Designing a nanobody against an AtuA-like protein

The target was a bacterial AtuA-like ferredoxin-fold domain-containing protein.

Target sequence: MRIKLYDIAHSRAGDKGNTLTLSLIPYSAEDYPLLCARVTAEAVSHHLQDIVAGEITRYELPNLPALQFVCQQALTGGVTTSLTMDTHGKSLSYALLEMWVETEVNGQGAMDNG

Starting nanobody sequence: QVQLQESGGGLVQAGGSLRLSCAASGRTSSIRQMGWFRKAPGKEREFVAAIIAKYDFIYYADSVKGRFAFSRDNAKNTVYLQMNSLKPEDTAVYYCVALTTSLYLGQIRDDDGYWGQGTQVTVSS

Computed backbone of the complex, before any changes:
């Protein structure tokens, strides 16, 4: 079964020069381990590949809980103004939340090898 | 209020296989995740594999992907770790761990969760 991230989490964007930060905060703490296992920096980088040119680094904040992503070179063609950066940052948080997440294992660990 | 009992460890030559079992008892309905850690002498405990019970979602450390297979009994109180293509580097005490909280088992501290007594796996070259 697949769900979209916006079904189980919300996101906020921030900026720092040519980088953007994206938080991913589960509505219920019980979904935090699924976010950790599925929403990797690699998965986010692949999902946002048309928007983010640079490296994405994930930070885990288990006490909230939440994940935070730092996106290098988040705007293709660079950032020209703070208004442009703020508007594009909000677009990135919405784009992140459109990511599909599988909630079930499709039998890889249960294959006939036993 | 969760008790864990591991079994299945032993001595095996490199390239061989072992299957570990972990039986849970007590308040098993409160378990949110179950998994395996290992500790080699002189090293910190290392995550191996786990399942998120809500989703039946299994995940692995990169070092064991493709060689180890995690599974769960239909009774849902026992988990297994099938260890194939074993290497001397896999030599460790393997611990079963259960979480009753929403922590991420792949990144827990040593004092989180319920831990079994451990079972020794030794891989000779």
């Amino acid at each position: 079964m697949r769900i979209k991230l916006y079904d189980i989490a919300h996101s906020r964007a921030g900026d720092k020069g040519n980088t953007l930060t994206l938080s991913l905060i589960p509505y219920s703490a019980e979904d935090y381990p699924l976010l950790c296992a599925r929403v990797t920096a690699e998965a986010v980088s692949h999902h946002l590949q048309d928007i983010v040119a640079g490296e994405i680094t994930r930070y885990e904040l288990p006490n909230l809980p939440a994940l935070q992503f730092v996106c290098q070179q988040a705007l293709t063609g660079g950032v020209t103004t703070s208004l442009t950066m703020d508007t594009h940052g909000k677009s990135l948080s919405y784009a992140l939340l459109e990511m599909w997440v599988e909630t079930e294992v499709n039998g890889q660990g249960a294959m006939d090898n036993g | 209020q969760v008790q864990l009992q591991e079994s299945g460890g032993g001595l095996v030559q490199a390239g061989g296989s072992l299957r570990l079992s972990c039986a849970a008892s007590g308040r098993t309905s409160s378990i949110r995740q179950m998994g395996w850690f290992r500790k080699a002498p002189g090293k910190e405990r290392e995550f191996v594999a786990a399942i998120i019970a809500k989703y039946d979602f299994i995940y692995y450390a990169d070092s064991v992907k493709g060689r180890f297979a995690f599974s769960r009994d239909n009774a849902k109180n026992t988990v297994y770790l099938q260890m194939n293509s074993l290497k001397p580097e896999d030599t460790a005490v393997y611990y079963c761990v259960a979480l009753t909280t929403s922590l991420y088992l792949g990144q827990i501290r040593d004092d989180d969760g319920y831990w079994g007594q451990g079972t020794q796996v030794t891989v000779s070259s």

All structures and outcomes here were predicted by computation, and none was measured in the laboratory.

1. The first round made K54R/S102Y in the starting binder, the initial reference, and came out behind in the prediction. Binder Lys54, in CDR2, had formed salt bridges with target Glu30 and Asp31, while Ser102, in CDR3, lay against target Ala29. Arginine kept the charge in a different shape and tyrosine added bulk, but the variant could not be placed reliably, so the cause stayed open.

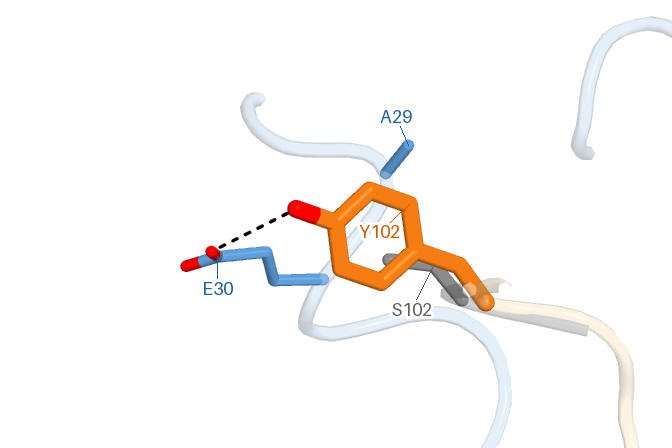
S102Y is shown near target Ala29 and Glu30, with the old side chain gray, the new one orange and target residues blue. The close-ups each come from a single predicted structure, whose polar contacts are dashed; only those that persist from model to model count as bonds in the text.

2. K54D/Y104H was predicted to be severely damaging. Aspartate put a negative charge where binder Lys54 had paired with two target carboxylates, which suggested repulsion. In CDR3, histidine offered a smaller, more polar ring where Tyr104 had covered target Pro33, Cys36 and Ala37. No dependable complex emerged, and either replacement could have contributed.

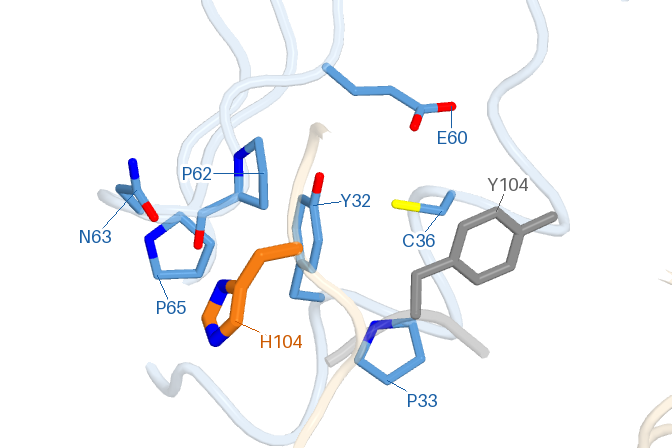
Y104H is overlaid on the earlier pose, near target Tyr32, Pro33 and Cys36.

3. S102A/Y104F was inferior to the reference by the score. Each replacement removed a hydroxyl from the binder, one beside target Ala29 and the other from the ring lying on target Pro33, Cys36 and Ala37. The variant's placement was uncertain, and this round alone could not separate the two effects.

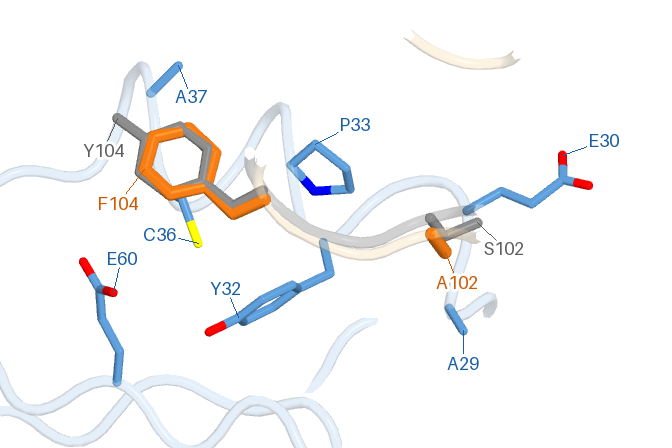
S102A/Y104F is shown with target residues including Ala29, Pro33, Cys36 and Ala37.

4. With S102I/Q107Y, the design fell far behind in the prediction. Binder Ser102 had touched target Ala29, and binder Gln107 had rested against target Glu60. Bulkier, less polar side chains may have suited these sites poorly, although no trustworthy pose was available to confirm it.

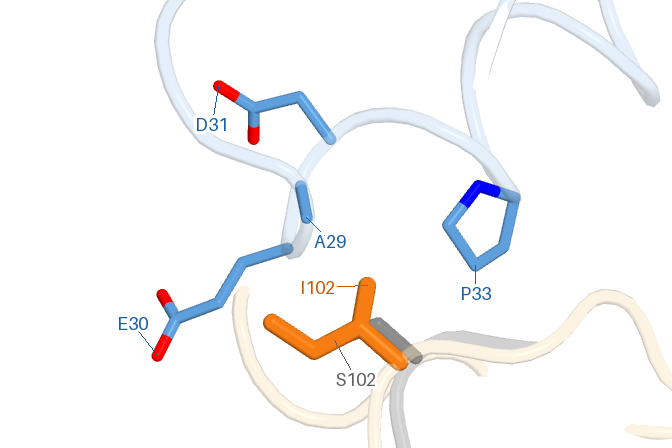
S102I is shown beside target Ala29, Glu30, Asp31 and Pro33.

5. The single replacement Y59M was predicted to impair binding. Tyr59, in CDR2, had leaned on target Ala37, and the methionine variant found no well-defined position. A flexible hydrophobic chain was apparently a poor substitute for the flat phenol ring.

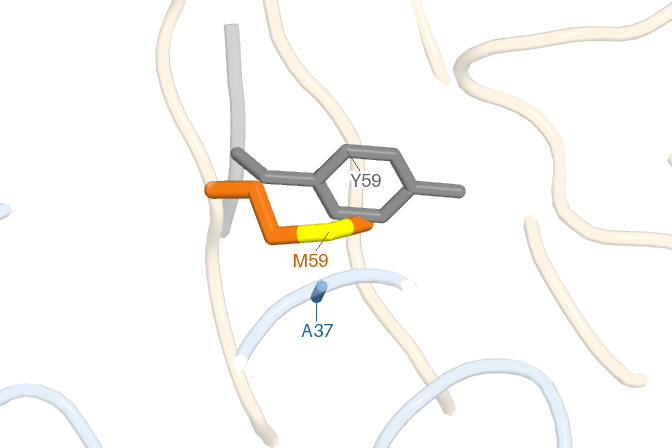
Y59M is shown next to target Ala37.

6. Y59G, at the same binder position, was far inferior to the reference by the score. Glycine left no side chain to meet target Ala37 and may also have loosened the backbone. The pose was again unresolved, but the larger loss suggested that methionine had retained part of tyrosine's contribution.

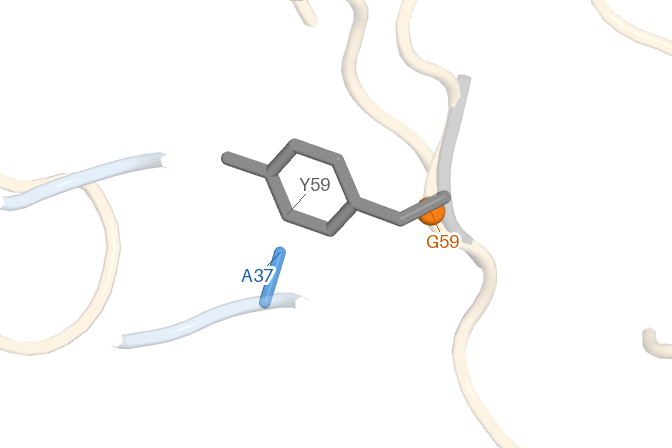
Y59G is laid onto the earlier pose beside target Ala37.

7. F57H/L103F was predicted to impair binding greatly. Phe57, in CDR2, had lain against target Ala37 and Arg38, whereas Leu103, in CDR3, only grazed target Pro33. Histidine might have weakened a nonpolar contact, or the new phenylalanine might have crowded its loop; no reliable structure distinguished these possibilities.

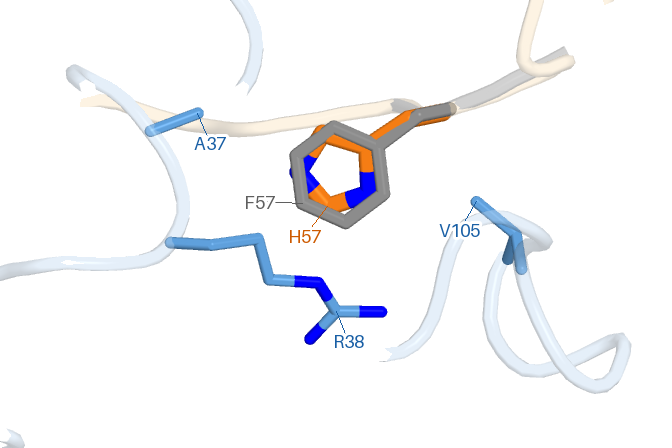
F57H is superimposed on the earlier pose with target Ala37, Arg38 and Val105.

8. Y104F alone was predicted to be tolerated, finishing about level with the reference, which was retained. The pose shifted, yet binder Phe104 still covered target Pro33, Cys36 and Ala37. The hydroxyl therefore seemed dispensable in this design, implicating S102A, alone or in combination, in the loss of round 3.

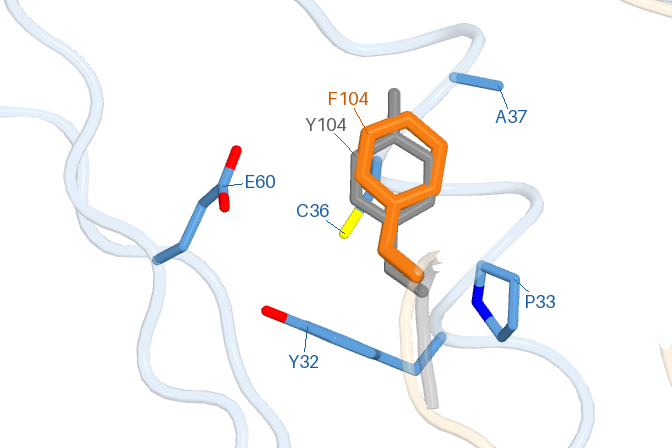
Y104F is shown among target Tyr32, Pro33, Cys36, Ala37 and Glu60.

9. I58T/L103P came out ahead in the prediction and became the reference. In CDR2, Ile58 had lacked a steady contact, and Thr58 just brushed target Val105; in CDR3, Pro103 exchanged leucine's faint contact with target Pro33 for one with Ala29. More changed elsewhere as the pose shifted. Binder Gln33 left target Pro33 and hydrogen-bonded to the backbone of target Glu30, while binder Tyr59 and Tyr104 gained contacts with target Pro33 and Ala29, respectively. Binder Phe57 parted from target Arg38, and binder Ser102 from target Ala29. Proline may have restrained CDR3 in a useful shape, but neither replacement was tested alone.

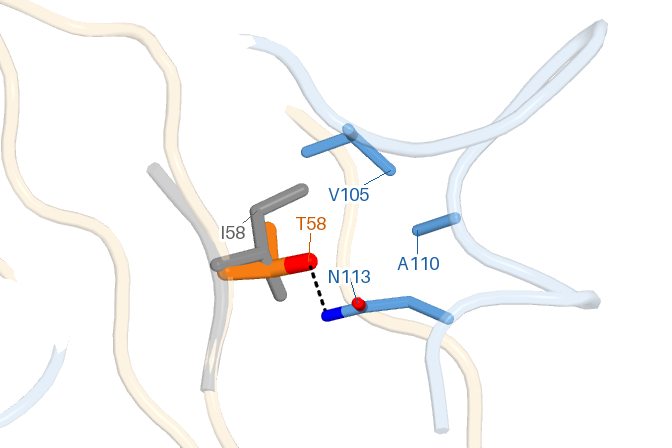
I58T is shown near target Val105, Ala110 and Asn113, with the old binder laid onto the new pose.

10. Against this reference, Y59V/S102G was predicted to be highly damaging. Binder Tyr59 had been resting on target Pro33, and binder Ser102 had shared a backbone-to-backbone hydrogen bond with target Glu30. Valine may have been too short for the first contact, and glycine too flexible to hold the second steady, though the variant's pose was undetermined.

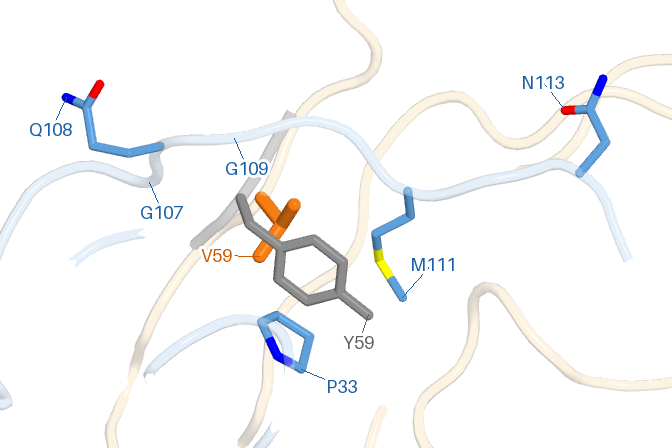
Y59V is shown with target residues including Pro33, Gln108 and Met111.

11. A53R left the design far behind in the prediction. Ala53, in CDR2, had made no steady target contact, and the variant gave no credible complex, so contacts did not explain the loss. A long, charged side chain may have disturbed the loop that positioned binder Ile52 and Lys54.

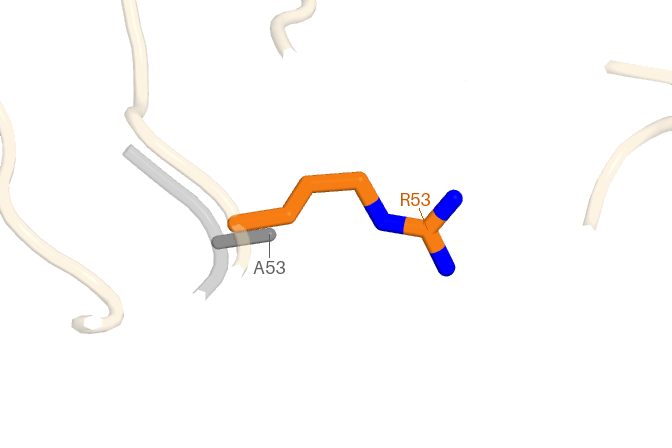
A53R is shown with no target residue close enough to draw.

12. Y55W was predicted to improve binding and was carried forward. Tyr55, in CDR2, had contacted target Asp31, Leu34 and Thr103. Tryptophan kept the latter two contacts, reached target Met1, Ile3 and Ile8, and hydrogen-bonded to target Asp31. Its indole probably suited this site by combining a broad nonpolar face for the hydrophobic patch with a donor for the neighboring acid.

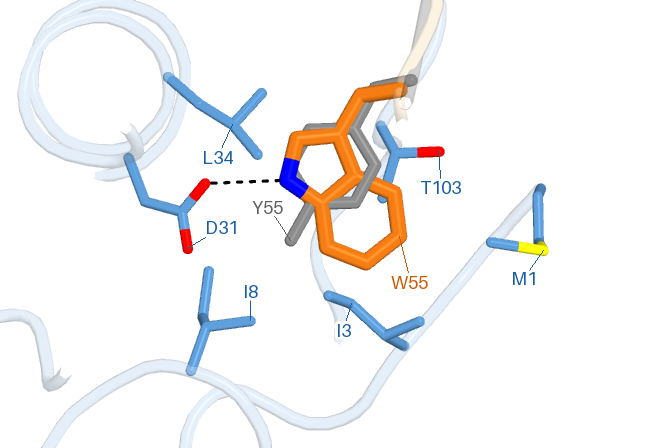
Y55W is shown among target Met1, Ile3, Ile8, Asp31, Leu34 and Thr103.

13. W55N/Y104R was greatly inferior to the new reference by the score. Asparagine lacked the surface that binder Trp55 had spread over the hydrophobic patch. Arginine replaced binder Tyr104, which had nestled among target Ala29, Glu30, Tyr32, Pro33 and Pro65 and hydrogen-bonded to the backbone of target Pro62. The loss of two aromatic anchors plausibly explained why no convincing pose remained.

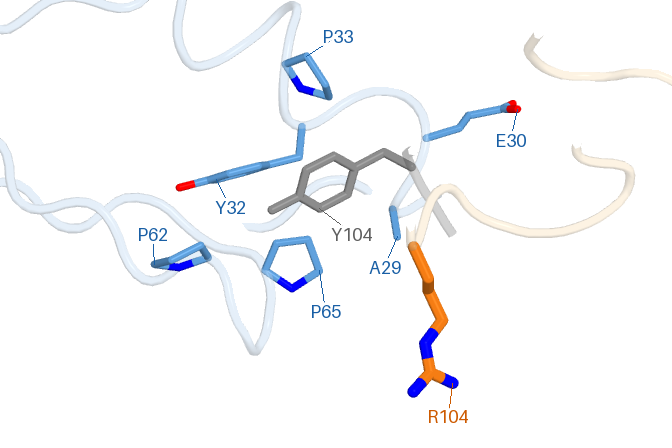
Y104R is overlaid on the earlier pose near target Tyr32, Pro33, Pro62 and Pro65.

14. W55E/F57S was predicted to impair binding severely. Glutamate introduced a negative charge where binder Trp55 had bonded to target Asp31, and serine removed the ring with which binder Phe57 had met target Leu34, Ala37 and Val105. Repulsion and lost hydrophobic contact were both reasonable inferences, although the new arrangement was unclear.

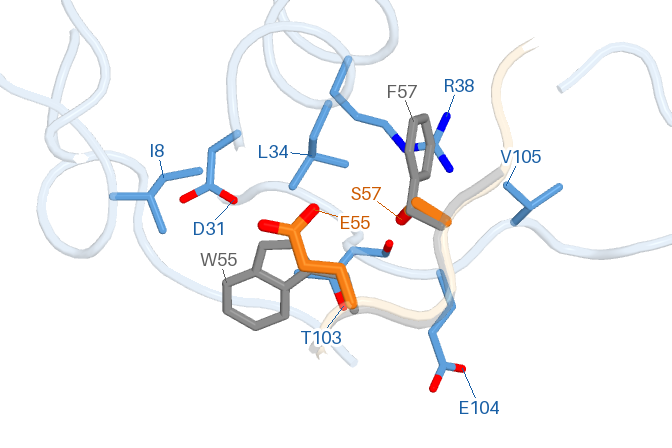
W55E/F57S is laid onto the earlier pose near target Asp31, Leu34, Thr103 and Val105.

15. The pair I52N/S102R came out far behind in the prediction. In CDR2, Asn52 traded isoleucine's contact with target Pro33 for a hydrogen bond to the backbone of target Glu30, while binder Arg102 preserved its position's backbone bond to that glutamate. However, target Glu30 lost its hydrogen bond with binder Gln33 and its salt bridge with binder Lys54, and binder Asp56 approached the like-charged target Glu104. The new hydrogen bond apparently could not repay these costs.

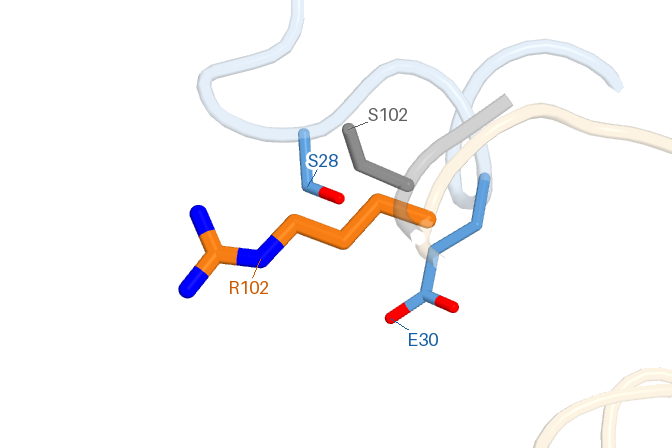
S102R is shown beside target Ser28 and Glu30.

16. L105F/D111G was predicted to be advantageous, and both replacements entered the reference. Neither CDR3 position had a steady target contact before or after. Elsewhere, binder Gln107 gained a hydrogen bond to the backbone of target Asn63, and binder Tyr104 lost contact with target Glu30. The benefit was presumably indirect, perhaps through loop shape, and could not be assigned to either replacement.

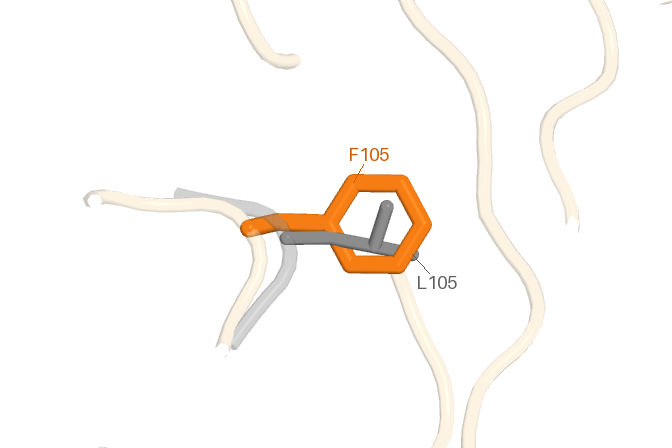
L105F is shown with no target residue near enough to include.

17. R32N/Y59W was far inferior by the score. Arg32, in CDR1, had formed a salt bridge with target Glu30, whereas neutral asparagine bonded only to its backbone. Binder Trp59 did not keep tyrosine's contact with target Pro33, so a larger ring did not ensure more contact. The pose shifted, breaking the bonds from binder Gln33 and Ser102 to the target Glu30 backbone and separating binder Tyr104 from target Tyr32. New packing against target Asp31, Pro33 and Arg38 evidently did not compensate.

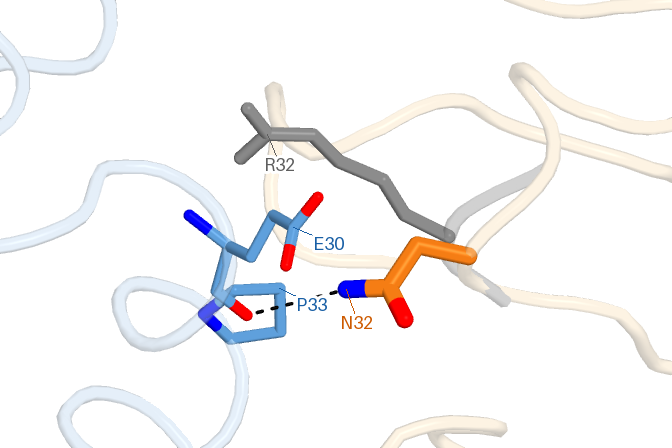
R32N is shown near target Glu30 and Pro33, with the old binder laid onto the new pose.

The best design was the reference from round 16, carrying Y55W/I58T/L103P/L105F/D111G. It came out far ahead of the start in the prediction, with a confidently modelled interface.

Final sequence: QVQLQESGGGLVQAGGSLRLSCAASGRTSSIRQMGWFRKAPGKEREFVAAIIAKWDFTYYADSVKGRFAFSRDNAKNTVYLQMNSLKPEDTAVYYCVALTTSPYFGQIRDGDGYWGQGTQVTVSS

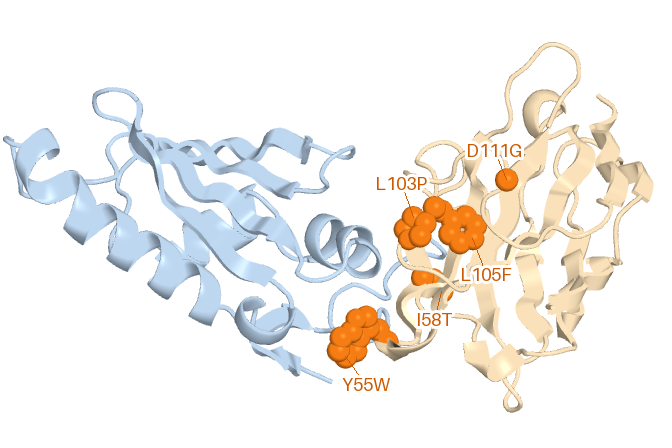
The whole final complex is shown with the target pale blue, the binder pale orange and the side chains that differ from the start as orange spheres.

Overall, the predictions favored a binder that met this target's acidic pair with positive charge and hydrogen bonds. Binder Arg32 and Lys54 formed salt bridges with target Glu30, the lysine also reaching target Asp31, while binder Gln33 and a small Ser102 held the Glu30 backbone. The nonpolar surface favored hydrophobic and aromatic partners: binder Ile52 and Tyr59 on target Pro33, binder Trp55 on target Met1, Ile3 and Leu34, and binder Phe57 on target Leu34, Ala37 and Val105. An aromatic ring at binder position 104 fitted among target Tyr32, Pro33 and Pro65, with that tyrosine and binder Gln107 bonding to the target backbone at Pro62 and Asn63.

The predictions also favored keeping the binder pairs Thr58 with Pro103 and Phe105 with Gly111, despite their scant direct contact. They disfavored arginine at binder position 53 and every replacement tried for Tyr59. On the less certain evidence of paired replacements, they argued against acids at binder positions 54 and 55, changes to Ser102, loss of the Arg32 charge, and polar substitutes for the hydrophobic anchors.